Researcher: The target is a WYL domain-containing protein from Actinomycetes, possibly a single domain of it: MDFSDAIQNRNLVAFNYDGHPRVVVPAAFGLHATTGNEVLRGYQVDGSGNSRPVPFWDLFLTEKMSKVEILDGQFIEDPPHYSRNDKHIDPIRAQL

The starting binder is a nanobody: DVQLVESGGGSVQAGGSLRLSCAASGKTSSIKAMGWFRQAPGKEREGVAAGRTSDGSTYYADSVKGRFTVSLDNAENTVYLQMNSLKPEDTALYYCAAQDIRLRGNGLRPVYSYWGQGTQVTVSS

Co-folded model of the target and the binder:
Amino acid sequence: MDFSDAIQNRNLVAFNYDGHPRVVVPAAFGLHATTGNEVLRGYQVDGSGNSRPVPFWDLFLTEKMSKVEILDGQFIEDPPHYSRNDKHIDPIRAQL
Amino acid sequence: DVQLVESGGGSVQAGGSLRLSCAASGKTSSIKAMGWFRQAPGKEREGVAAGRTSDGSTYYADSVKGRFTVSLDNAENTVYLQMNSLKPEDTALYYCAAQDIRLRGNGLRPVYSYWGQGTQVTVSS
Repeated sequence: MDFSDAIQNRNLVAFNYDGHPRVVVPAAFGLHATTGNEVLRGYQVDGSGNSRPVPFWDLFLTEKMSKVEILDGQFIEDPPHYSRNDKHIDPIRAQL
Repeated sequence: DVQLVESGGGSVQAGGSLRLSCAASGKTSSIKAMGWFRQAPGKEREGVAAGRTSDGSTYYADSVKGRFTVSLDNAENTVYLQMNSLKPEDTALYYCAAQDIRLRGNGLRPVYSYWGQGTQVTVSS
């Protein structure tokens, strides 16, 4: 799944990850700087997770995603504490 | 993080009024919207009323327009729901919710990150 359009168009995305449904603000997409795995930097705003309640930032491996859906809902402003040029992603294919 | 605590629920006869309150605490400066949702037994949770902190815009479900009024007190980080002309179909568990991202469109969308425990409203005929 290529998240570049969702980032550019500011659509929320939904997917299952580690057995939990997630609704995420997609902020940056590319390859992990160390491992080369495809990753999405996202701000999770709904759903659940293993270790903490929403909302939170995380770096999601796209290979671990299932039931990926680009939602109609759009965000207008950058999510809280977002910083461009995430050093964990190189190359960055898309970002807010 | 944000914690939400509802109050003001209870039982009332049809035609009566109740006022719900929801106080937010914690990282409240990040809140972009607060709203009220409700869920009756066997039904999906639905948006009732919401307000934006930035400009005070308000949103209402068609079923409550003219009867319910949402208001925000940004200084106290509190949202209220004044419920007038209550009907038996308003019976539900009412949840306060808060959103720390700004979404396009009306604020009744269910994408809210912070939720209260709910307060029961029961309207007898």

How does it sit?

Modeller: All structures and binding effects here are computed predictions, with no experimental measurements behind them. Numbering runs sequentially along each chain.

The binder's CDR3 loop makes most of the contacts. Its Arg102 and Arg104 form backbone-to-backbone hydrogen bonds with a target loop, at Ile76 and Gln74. Binder Ile101 rests on target Val25, Tyr43 and Val45, while binder Ser113 and Tyr114 lie against target Pro55. From CDR1, Lys32 reaches target Glu77.

Researcher: Binder Arg102 lies against target Ile76 and forms a salt bridge with Glu77. What does R102W do?

Modeller: The modelled interface deteriorates sharply, and no reliable binding pose emerges. Tryptophan cannot supply the positive charge that probably suits Glu77.

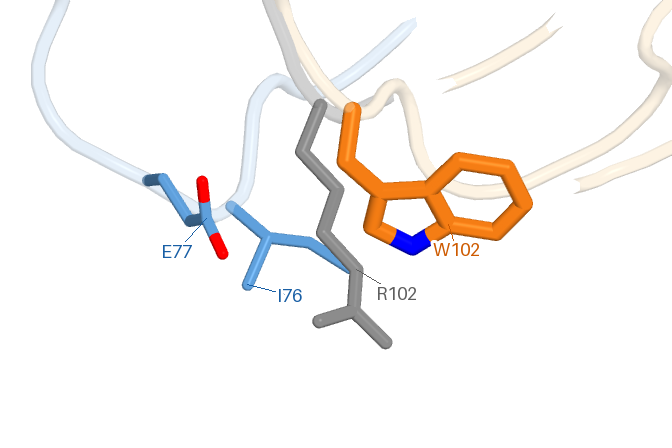
R102W beside target Ile76 and Glu77, with the old side chain gray, the new one orange and target residues blue. Dashes in these pictures mark polar contacts in a single prediction; a bond that most other predictions lack is treated as absent in the text.

Researcher: What about D100G with Y114P? Binder Asp100 hydrogen-bonds to target Tyr43 and touches Pro80, while binder Tyr114 rests on target Pro55.

Modeller: There is a large deterioration, leaving the nanobody's placement uncertain. Both substitutions remove contacting groups and could alter the loop's shape, so either may be responsible.

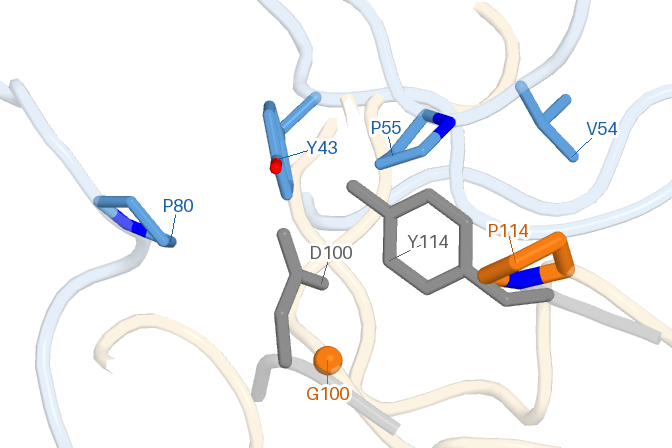
D100G and Y114P on the earlier pose, near target Tyr43, Pro55 and Pro80.

Researcher: And L103M with Y112H? Binder Leu103 sits on target Phe75, and binder Tyr112 grazes target Val45 and Asp46.

Modeller: The modelled interface deteriorates greatly, with no dependable pose. Flexible methionine may fit Phe75 less snugly, but its effect cannot be separated from the histidine's.

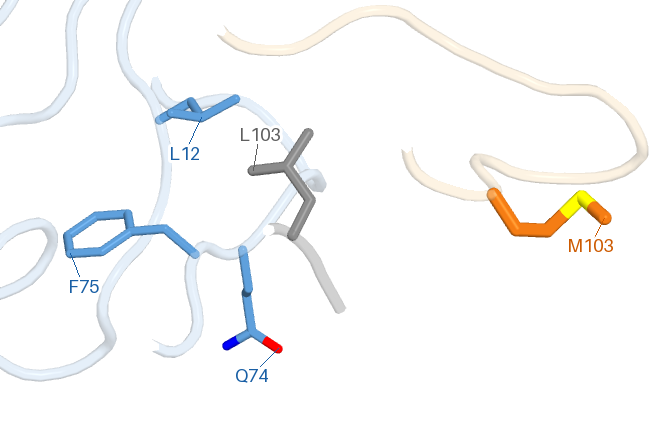
L103M on the earlier pose, near target Leu12, Gln74 and Phe75.

Researcher: Binder Arg109 brushes target Asp72 and Gly73. How does R109S fare?

Modeller: The modelled interface improves, and this becomes the working design. Ser109 makes no consistent contact with the target, so the contacts do not explain the gain.

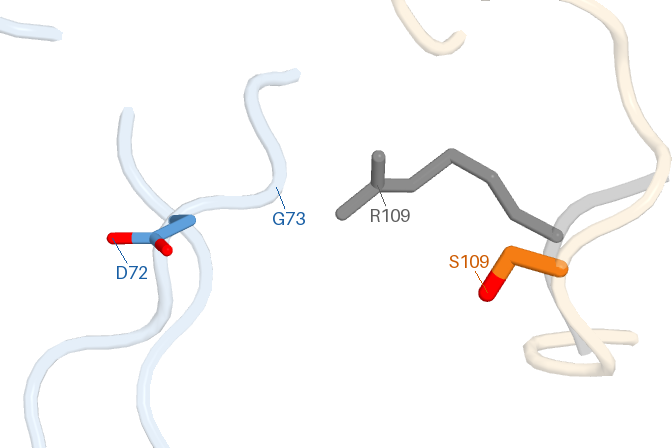
R109S beside target Asp72 and Gly73.

Researcher: Binder Ser113 hydrogen-bonds to the backbone of target Val45 and touches Pro55. What happens with S113N?

Modeller: Against the working design, the modelled interface deteriorates severely. No clear pose is predicted. Asparagine can form hydrogen bonds too, but may be too long to sit this close to the target backbone.

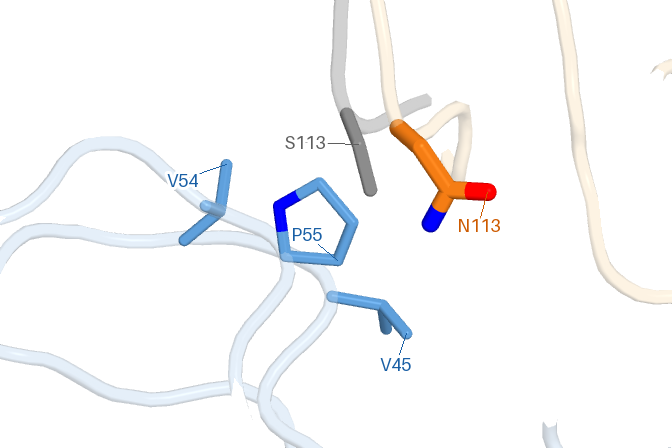
S113N beside target Val45, Val54 and Pro55.

Researcher: What about K32I, at the binder lysine that pairs with target Glu77?

Modeller: A steep deterioration follows, and the pose is unresolved. Isoleucine cannot form the salt bridge, and its branched shape might also disturb CDR1.

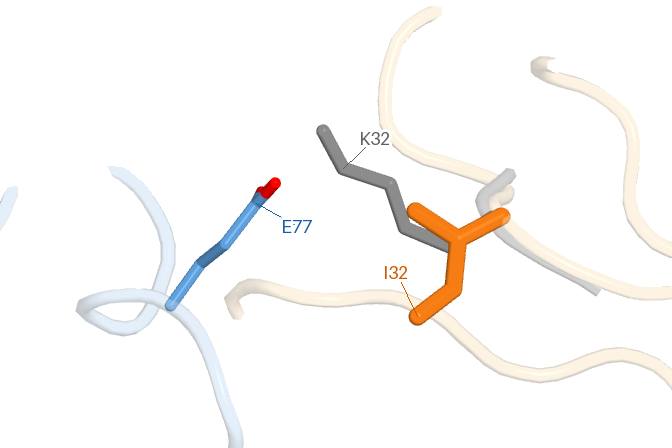
K32I on the earlier pose, near target Glu77.

Researcher: Binder Tyr114 lies on target Pro55. What does Y114N do?

Modeller: The modelled interface deteriorates markedly, without a trustworthy pose. Aromatic rings fit well against proline, and a small polar amide probably cannot replace that surface.

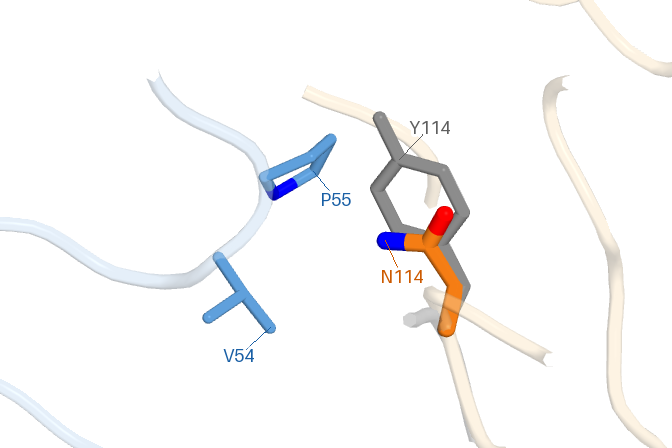
Y114N on the earlier pose, near target Val54 and Pro55.

Researcher: How about I101L with S113L? In the working design, Ile101 contacts target Tyr43, Val45 and Pro79, and Ser113 bonds to the target's Val45 backbone.

Modeller: Together they bring a large deterioration, with no settled placement. Leucine changes the branching at 101 and replaces a small hydroxyl with bulk at 113. Either could spoil the fit.

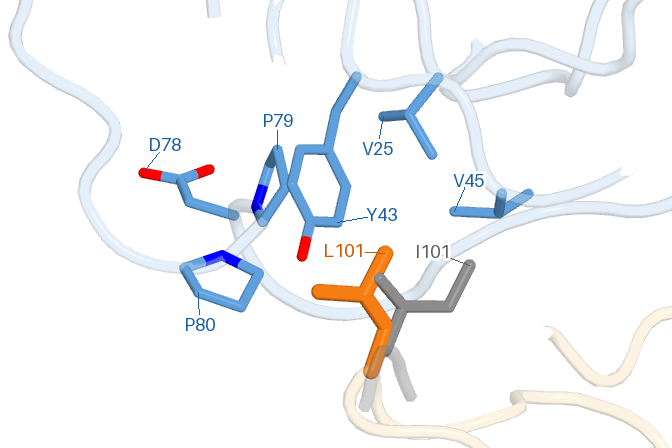
I101L on the earlier pose, among target Val25, Tyr43, Val45 and Pro79.

Researcher: Another trial combines D100T and R104Y. Binder Asp100 bonds to target Tyr43, while binder Arg104 bonds to target Gln74 and lies along Ile76.

Modeller: The modelled interface deteriorates substantially, and the pose is uncertain. Polar contacts may be lost at either site, but neither substitution is isolated.

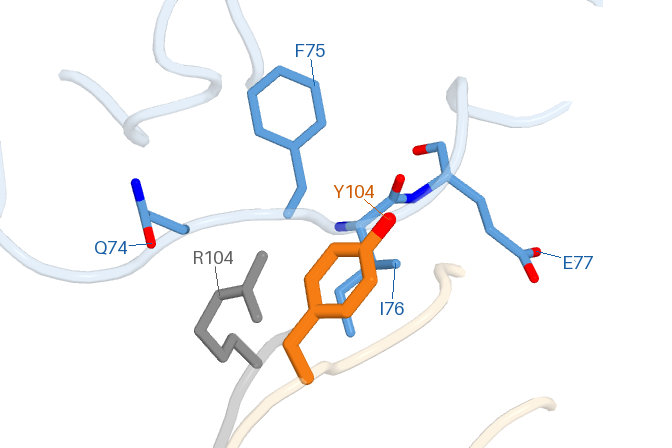
R104Y on the earlier pose, near target Gln74, Phe75, Ile76 and Glu77.

Researcher: Binder Leu103 now touches target Leu12 as well as Phe75. What comes of L103E?

Modeller: The deterioration is severe, with no convincing pose. Burying a carboxylate against these hydrophobic residues is probably costly, because it must shed its water.

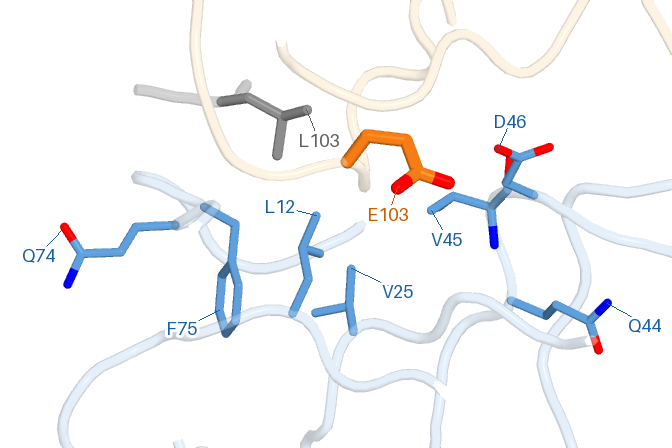
L103E on the earlier pose, with target residues including Leu12 and Phe75.

Researcher: And R102G, where the binder's arginine meets target Ile76 and Glu77?

Modeller: The modelled interface deteriorates greatly. Gly102 keeps the backbone hydrogen bond to Ile76, but the packing and salt bridge are gone. This suggests that backbone pairing is not enough here, though glycine's flexibility may also hurt.

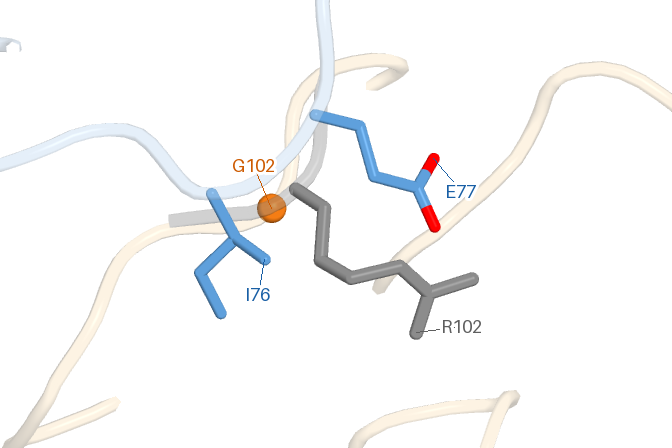
R102G beside target Ile76 and Glu77.

Researcher: What about R104L with S113W? Binder Arg104 contacts target Gln74 and Ile76, and binder Ser113 contacts target Val45 and Pro55.

Modeller: With this pair the modelled interface deteriorates heavily, and the binder cannot be placed reliably. Leucine's side chain cannot hydrogen-bond and tryptophan may crowd the serine's site, so both could contribute.

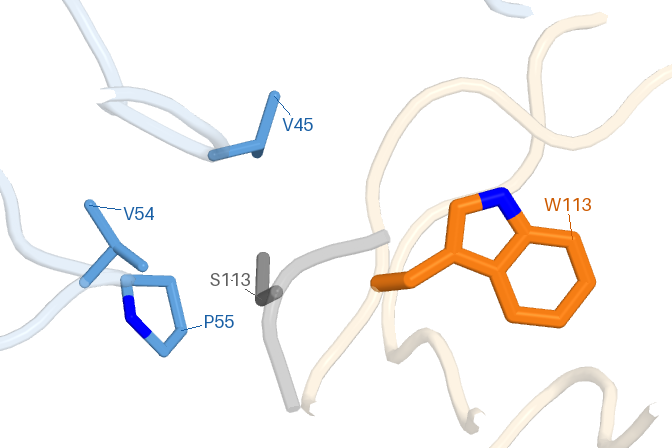
S113W on the earlier pose, near target Val45, Val54 and Pro55.

Researcher: Take L103Y with S113E. The binder's leucine sits against target Leu12 and Phe75, its serine against target Val45 and Pro55.

Modeller: A large deterioration results, with no firm pose. Both replacements are bigger and may overfill their sites, though their separate effects are unknown.

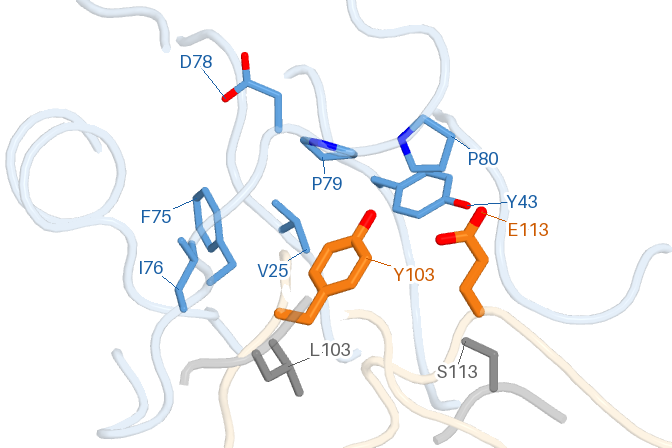
L103Y and S113E, with target residues including Val25, Tyr43 and Phe75.

Researcher: Binder Val111 only skims target Leu12, Val23, Val45 and Asp46. What does V111A do?

Modeller: The modelled interface deteriorates sharply. Yet Ala111 rests on target Val45, and its backbone hydrogen-bonds to Asp46, so the contacts leave the loss unexplained.

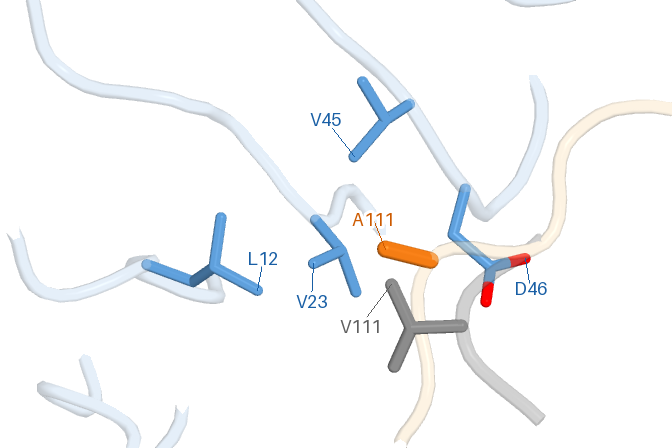
V111A among target Leu12, Val23, Val45 and Asp46.

Researcher: And S113R, at the binder serine bonded to the target's Val45 backbone?

Modeller: Here the modelled interface deteriorates steeply, leaving no credible pose. As with asparagine, the likely problem is a larger side chain in a space suited to serine.

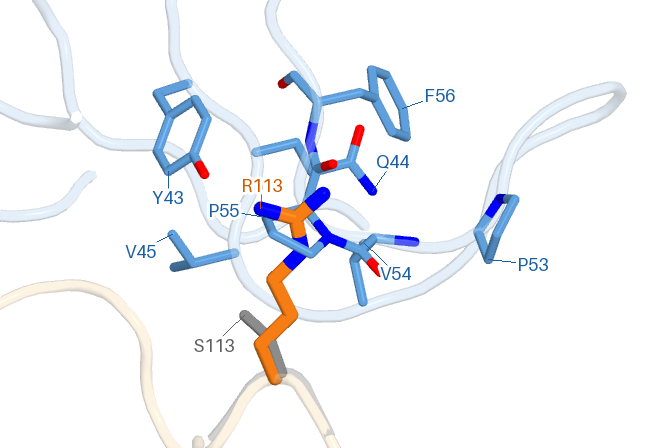
S113R on the earlier pose, with target residues including Val45, Val54 and Pro55.

Researcher: What about D100L with V111R? Binder Asp100 bonds to and rests on target Tyr43, while binder Val111 has light contacts around target Leu12 and Val45.

Modeller: The modelled interface improves, and both substitutions join R109S in the working design. Leu100 nestles against target Val45, Val54 and Pro55. Arg111 lies on target Leu71 and forms a salt bridge with Asp72.

Other contacts shift too. Binder Asp1 gains target Pro53, binder Ser30 gains target Pro55, and binder Tyr114 hydrogen-bonds to the target's Val54 backbone. Binder Lys32 loses its salt bridge, while binder Ile101 and Ser113 lose their packing on target Tyr43 and Pro55, respectively. The new hydrophobic contacts and charge pair plausibly outweigh these losses, but the credit belongs to the two substitutions together.

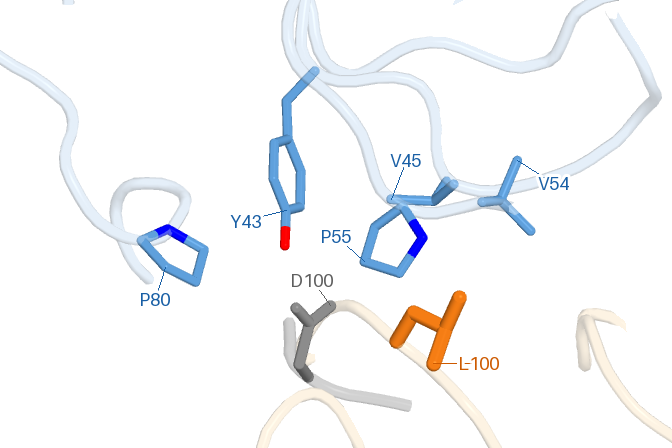
D100L among target Tyr43, Val45, Val54, Pro55 and Pro80.

Researcher: With binder Arg111 against target Leu71 and Asp72, how does R111I fare?

Modeller: The modelled interface deteriorates greatly. Ile111 touches target Leu12 instead, which suggests that arginine's reach and charge matter when Leu100 is present.

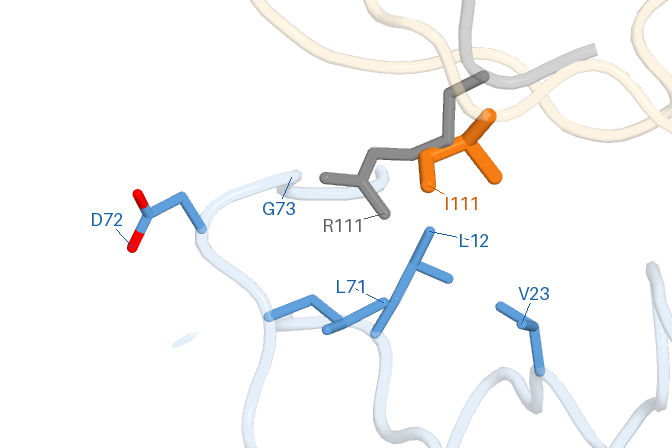
R111I among target Leu12, Val23, Leu71, Asp72 and Gly73.

Researcher: Which design is best overall?

Modeller: The one carrying D100L, R109S and V111R, whose interface is confidently predicted and greatly improved over the start: DVQLVESGGGSVQAGGSLRLSCAASGKTSSIKAMGWFRQAPGKEREGVAAGRTSDGSTYYADSVKGRFTVSLDNAENTVYLQMNSLKPEDTALYYCAAQLIRLRGNGLSPRYSYWGQGTQVTVSS

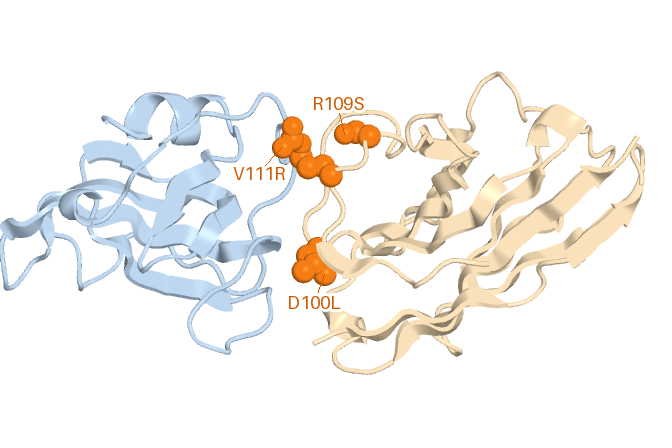
The final complex, with the target pale blue, the binder pale orange and the substituted side chains as orange spheres.

Researcher: So what does this target want from a binder?

Modeller: The predictions favor a CDR3 that pairs its backbone with target Gln74 and Ile76 and covers the neighbouring hydrophobic surface. Binder Leu100, Ile101 and Leu103 provide that cover, from target Val54 and Pro55 across Val45 and Val25 to Leu12 and Phe75.

They also favor arginine at binder positions 102 and 111, facing target Glu77 and Asp72, a small hydroxyl at 113 for the target's Val45 backbone, and tyrosine at 114. Serine is preferred to arginine at 109, for no evident reason. The case for Leu100, Ile101 and Arg104 is less direct, since those positions change only in paired substitutions.

The predictions argue against enlarging binder Ser113, putting a negative charge at 103, shrinking Tyr114, or exchanging Arg102 or Arg111 for an uncharged residue. Binder Lys32 also looks safer kept, although its salt bridge is absent from the final model.